Scientist: A tyrosine sits on one strand of our target, a Streptomyces killer toxin-like beta/gamma crystallin domain-containing protein from Cryptosporangium arvum.

The target sequence is: MSRKFHGGRNGMRKPTTVALTIVAMALAVLGWQSPALAVNEVACGTRTDLAKAWDVSGTHCYANAGAMSINLTNVTRLCAGNNVVSWTVWPTATSATQLRQNRWQCNYDVRFVKATRVSIS

The starting nanobody, numbered sequentially rather than by an antibody scheme, is: DVQLVESGGGLVQPGGSLRLSCAASGRTSSIIITGWFRQAPGKAREFVVAIDEDGDISDAVSLEGRFTISRDNAKNTVYLQINSLRPEDTAVYYCASVRKSPYVSIIDESSYNYWGQGTLVTVSS

Structure prediction before any mutation:
Amino acid sequence: MSRKFHGGRNGMRKPTTVALTIVAMALAVLGWQSPALAVNEVACGTRTDLAKAWDVSGTHCYANAGAMSINLTNVTRLCAGNNVVSWTVWPTATSATQLRQNRWQCNYDVRFVKATRVSIS
Amino acid sequence: DVQLVESGGGLVQPGGSLRLSCAASGRTSSIIITGWFRQAPGKAREFVVAIDEDGDISDAVSLEGRFTISRDNAKNTVYLQINSLRPEDTAVYYCASVRKSPYVSIIDESSYNYWGQGTLVTVSS
Repeated sequence: MSRKFHGGRNGMRKPTTVALTIVAMALAVLGWQSPALAVNEVACGTRTDLAKAWDVSGTHCYANAGAMSINLTNVTRLCAGNNVVSWTVWPTATSATQLRQNRWQCNYDVRFVKATRVSIS
Repeated sequence: DVQLVESGGGLVQPGGSLRLSCAASGRTSSIIITGWFRQAPGKAREFVVAIDEDGDISDAVSLEGRFTISRDNAKNTVYLQINSLRPEDTAVYYCASVRKSPYVSIIDESSYNYWGQGTLVTVSS
């Protein structure tokens, strides 16, 4: 406690430096659970369990837990596969919302101007 | 306006294989998903596998790939191939389909608009 030799010294004034270390450790912890390679786009192939989006350019499949920025336009269908997925979607050019899907849930005939993020739990 | 008729059920021995058929007739152009459910004696009906109009397949992971769905568009028929049959696969198998809709939970039977009458598969031990 405060025995003080330094009572007010709260060597924790170093916490800012330690906070940088803590941020690195927090990133490492997040890296365990959602590393930079957590979500990535993969070829759809014959897999049935992937998160999948349909946009103007075709189909896009995503794997692994975590999150990823994406750039899909004119999205017409979203399916979760064997994943719990959240998509940042834009019904209009200026308004975004989150669309959350449980495993094996699809949204057909959607009309989102774009989708900008996918998150898989 | 859509009719689904299953066939191919019967008695099989463990380890055997069976192919079920689901023939669709009527106004089938509105169908976006066809799938299979099963109901074992005394149990709730459960999802097995489905295929959509683009050929994408959704299947129950617990079935370990023993169930394969395919479609013949010329015949408006969907098939379920069941391999390595086990006594716990004994059930009435139902074909079901989803009419075009913006929101579908593929594994939830309440999403399915049209149902066949079922075909019994019995795996004798």

Colleague: Every structure and outcome here comes from computation, not measurement.

Scientist: Explain what D56W, in CDR2, does to the nanobody's binding.

Colleague: It is predicted to impair binding. A small acid becomes a bulky aromatic, but neither version has a reliable placement on the target, so contacts cannot explain why.

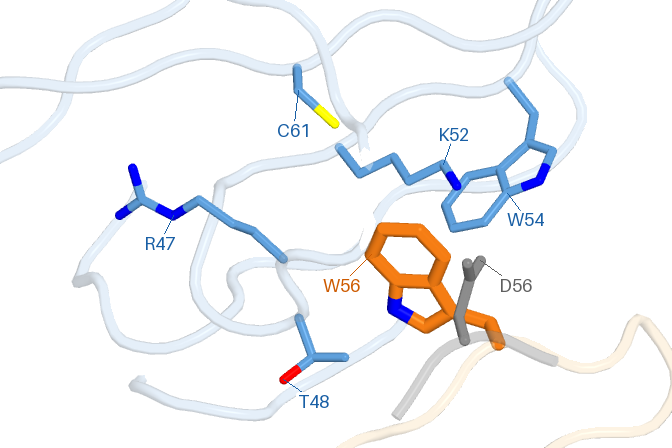
D56W near target K52 and W54, with the old side chain gray, the new one orange and target residues blue. Each close-up shows one of several predicted models, with close polar atoms joined by dashes; some don't hold up in repeat predictions, and the text doesn't count them.

Scientist: We are deciding which designs to keep, so should S105L, in CDR3, bind worse than the baseline, our best so far?

Colleague: Yes, it is expected to bind worse. Leucine trades a hydroxyl for hydrophobic bulk, and the docking remains uncertain.

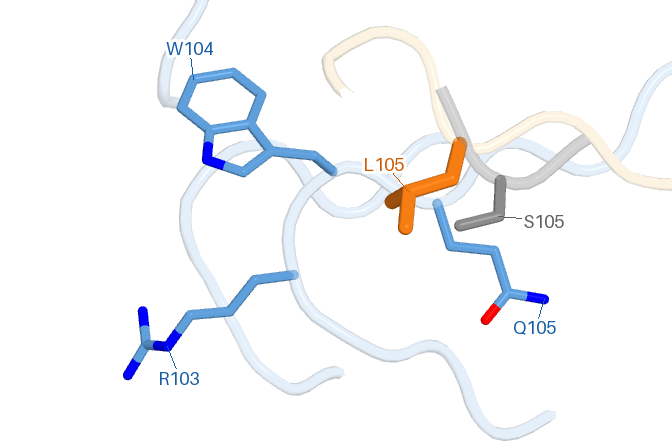
S105L near target R103, W104 and Q105.

Scientist: How would binding shift with I33G in CDR1 and I106M in CDR3?

Colleague: The prediction is that it weakens. One isoleucine loses its side chain and the other becomes flexible methionine. Without a dependable structure or separate tests, I cannot blame either.

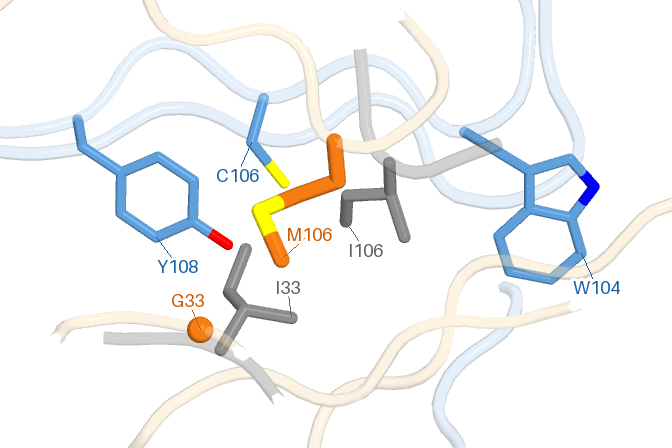
I33G and I106M near target W104, C106 and Y108.

Scientist: Explain what I106F does to binding.

Colleague: It impairs computed binding. An aromatic ring replaces a branched CDR3 side chain, again with no trustworthy contacts to interpret.

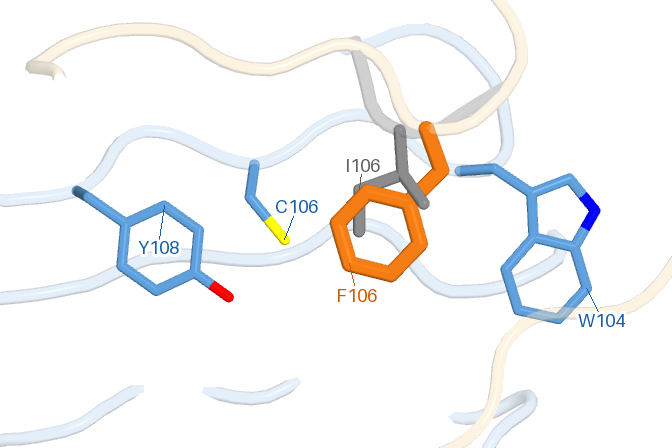
I106F near target W104, C106 and Y108.

Scientist: Should the S101G design bind worse than the baseline?

Colleague: Yes, it is predicted to. Glycine might loosen CDR3, but the complex is too uncertain to say.

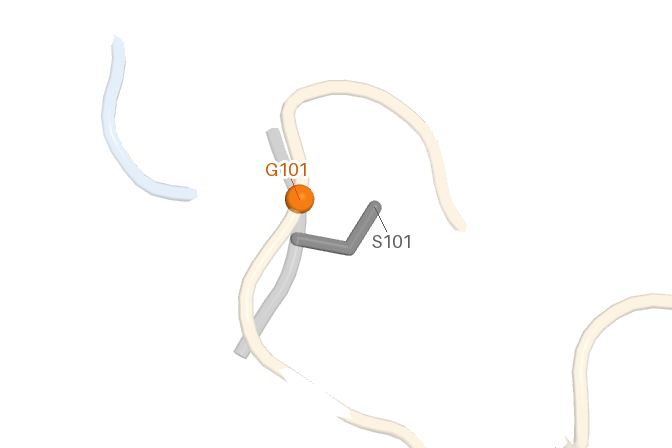
S101G, with no target residue close enough to draw.

Scientist: How would binding shift with I107L?

Colleague: It is expected to weaken. This only moves a side-chain branch in CDR3, and the unsettled docking offers no explanation. The starting sequence remains the baseline.

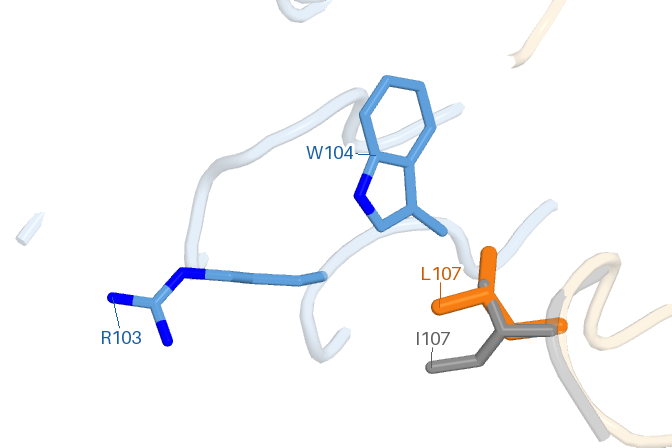
I107L near target R103 and W104.

Scientist: Explain what Y103V does to binding.

Colleague: It greatly enhances predicted binding and becomes the baseline. The nanobody now has a credible placement, with this CDR3 valine against target Q105. Valine is compact and favors extended backbones, so it may fit along the target strand more easily than tyrosine.

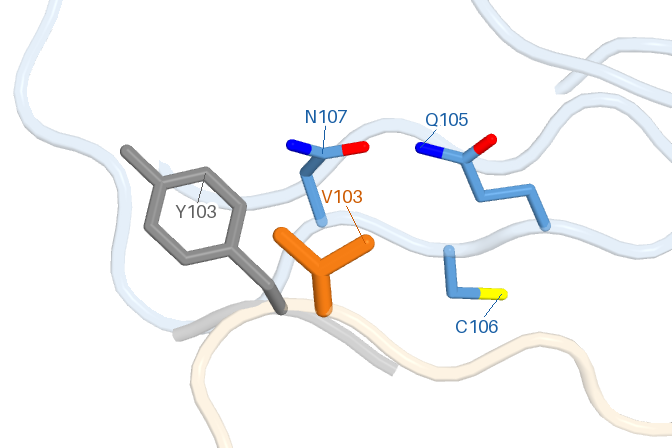
Y103V near target Q105, C106 and N107.

Scientist: Should adding I32L make binding worse than this baseline?

Colleague: No, modelled binding is far better, so we keep it. In CDR1, isoleucine makes no consistent contact, whereas leucine rests against target Y108. Its different branching may help it reach the ring. Binder V103 also gains contact with target N107.

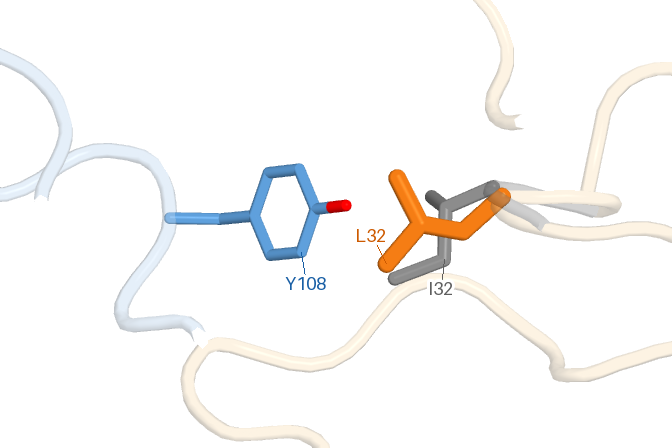
I32L near target Y108.

Scientist: How would binding shift with S101T?

Colleague: It is predicted to stay about the same, so the baseline stands. Serine and threonine both merely graze target Y108, although binder I33 loses its packing against that ring.

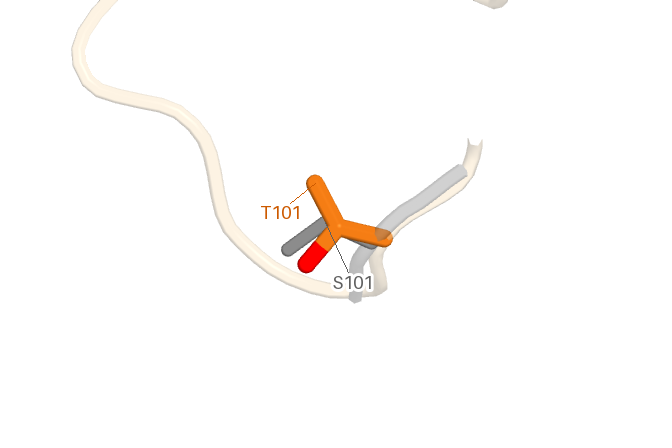
S101T, with no target residue near enough to show.

Scientist: Explain what S58T and S101T do together.

Colleague: They enhance predicted binding, and both carry forward. In CDR2, threonine leans on target W104 as serine does, while binder position 101 still only brushes target Y108. Binder D52 gains packing against that tyrosine, binder I33 loses it, and binder D59 gains a backbone hydrogen bond to target T48. Since S101T alone changes little, S58T probably supplies the benefit, perhaps because its extra methyl steadies CDR2.

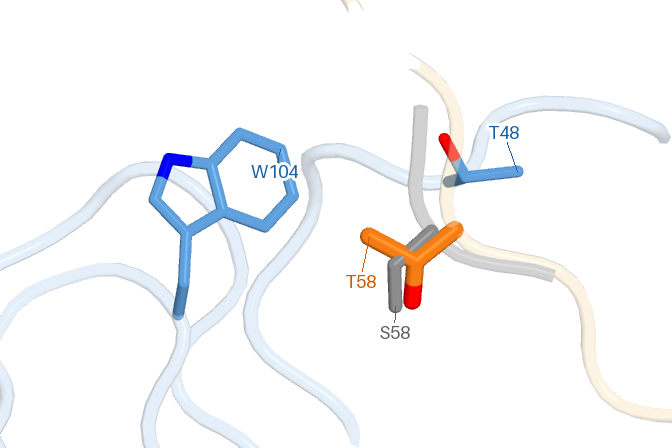
S58T near target T48 and W104.

Scientist: Should the T58G design bind worse than the baseline?

Colleague: Yes, far worse in the prediction. Threonine packs against target W104, whereas glycine scarcely reaches it or target T48. Removing the side chain probably costs both contact with the indole ring and backbone rigidity.

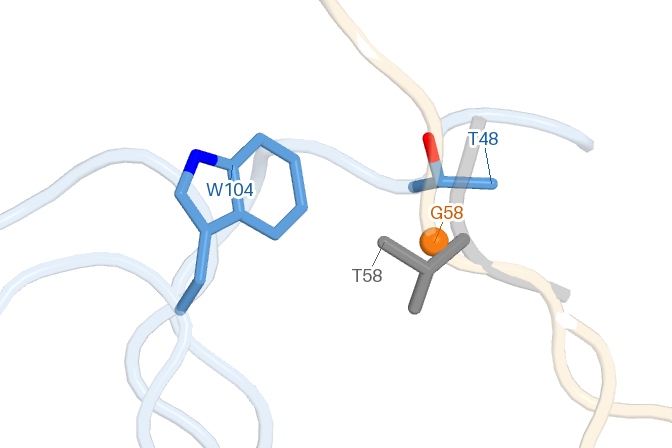
T58G near target T48 and W104.

Scientist: How would binding shift if CDR3 took on P102M and V104M?

Colleague: It is expected to weaken sharply. Binder positions 102 and 104 keep their backbone hydrogen bonds to target Y108 and C106, respectively. The first methionine adds contact with target D109, and the second, like valine, meets target Y108. However, binder D52 loses its hydrogen bond and packing with that tyrosine. Longer, floppier side chains may disturb the fit around it, though neither replacement is tested alone.

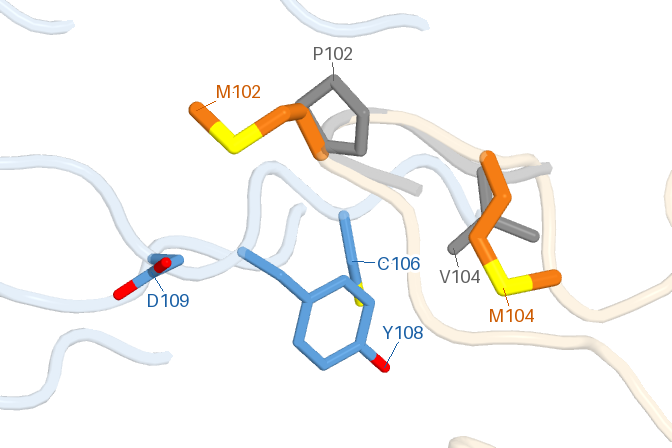
P102M and V104M near target C106, Y108 and D109.

Scientist: Explain what E53Y and S105T do to binding.

Colleague: They enhance computed binding, and both join the baseline. In CDR2, glutamate hardly meets target R77, whereas tyrosine hydrogen-bonds to it and lies against target Y108. In CDR3, serine skims target W104 and Q105, while threonine packs against that tryptophan. Binder I33 regains target Y108, and binder D56 gains contact with target W54. Both replacements plausibly cover more aromatic surface, but their contributions cannot be separated.

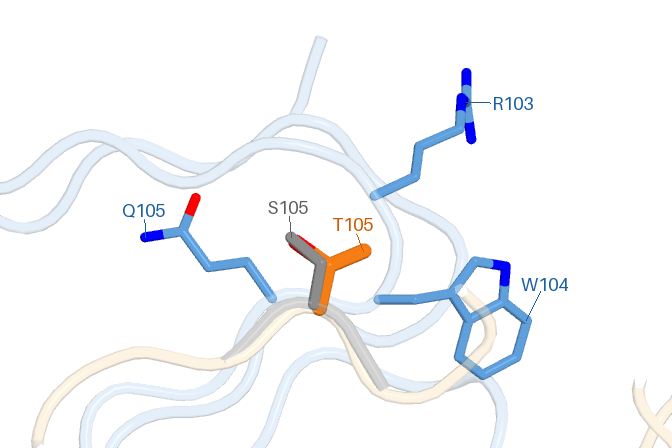
S105T near target R103, W104 and Q105.

Scientist: Should the design with D52L and T58S bind worse than the baseline?

Colleague: Yes, it is predicted to bind far worse. Leucine keeps aspartate's packing against target Y108, but loses the hydrogen bond to it and the salt bridge to target R77. Serine gives up threonine's contact with target W104. Elsewhere in CDR2, Y53 comes off target Y108, and binder D59 takes over target K52 and W54 from binder D56. Binder S62 gains a backbone hydrogen bond to target T48. The rearrangement apparently fails to compensate, and either replacement could contribute.

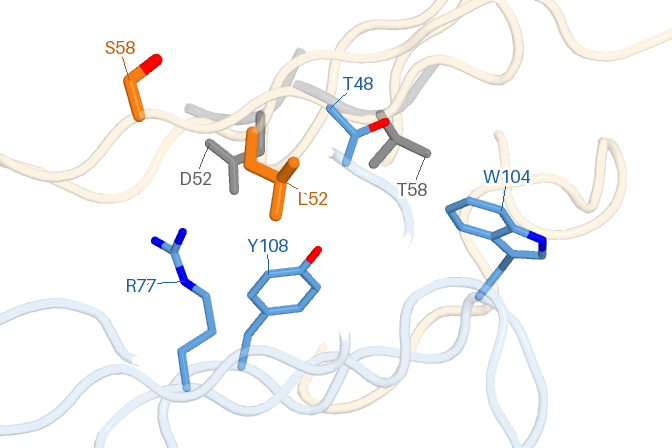
D52L and T58S near target T48, R77, W104 and Y108.

Scientist: How would binding shift with D54W and T58R in CDR2?

Colleague: Modelled binding weakens. Tryptophan still touches target R77 and adds target Y108, but forfeits aspartate's salt bridge to that arginine. Binder R58 retains contact with target W104, and also packs against target T48 and hydrogen-bonds to its backbone. Meanwhile, binder D52 and Y53 lose their packing against target Y108. Lost charge pairing or crowding may outweigh the additions.

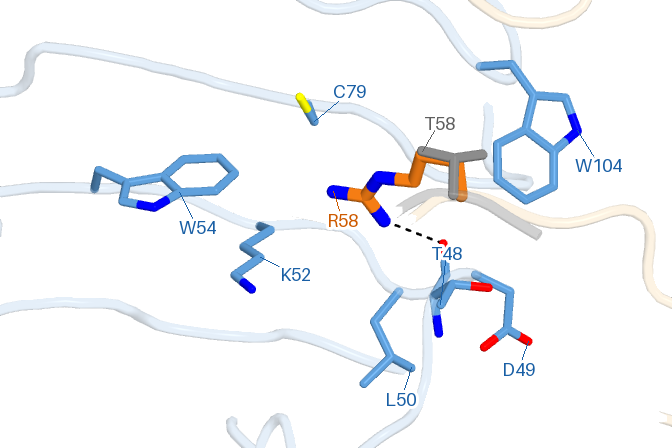
T58R near target T48, K52, W54 and W104.

Scientist: Which design comes out best overall?

Colleague: The one carrying I32L, E53Y, S58T, S101T, Y103V and S105T. It has a confidently modelled interface and far better predicted binding than the start.

Its sequence is: DVQLVESGGGLVQPGGSLRLSCAASGRTSSILITGWFRQAPGKAREFVVAIDYDGDITDAVSLEGRFTISRDNAKNTVYLQINSLRPEDTAVYYCASVRKTPVVTIIDESSYNYWGQGTLVTVSS

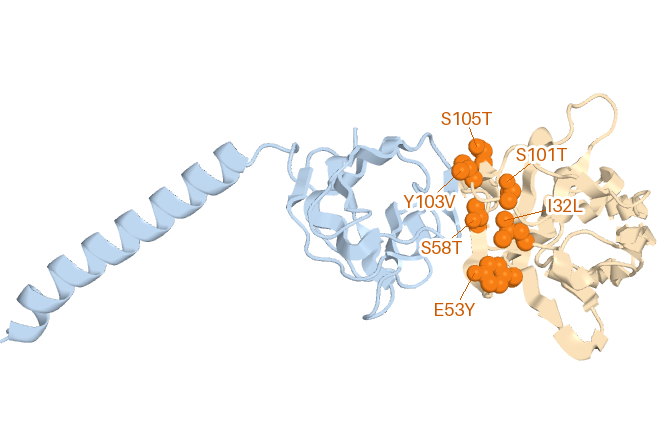
The final complex, with the target pale blue, the binder pale orange and side chains that differ from the start as orange spheres.

Scientist: So what does this target want from a binder?

Colleague: The predictions favor surrounding target Y108 with hydrophobic and aromatic side chains, here binder L32, I33, Y53 and V104. Acids complement the nearby positive charges: binder D52 and D54 pair with target R77, and binder D56 with target K52. Binder T58, T105 and I107 cover target W104. In CDR3, compact V103 is favored over tyrosine, while P102, V104 and I106 pair backbone to backbone with target Y108, C106 and W104.

The predictions argue against glycine at binder position 58, paired methionines at 102 and 104, and, judging from combined replacements, trading the acids at 52 or 54 for hydrophobic bulk. They favor adding contacts only while preserving the salt bridges and the fit around target Y108.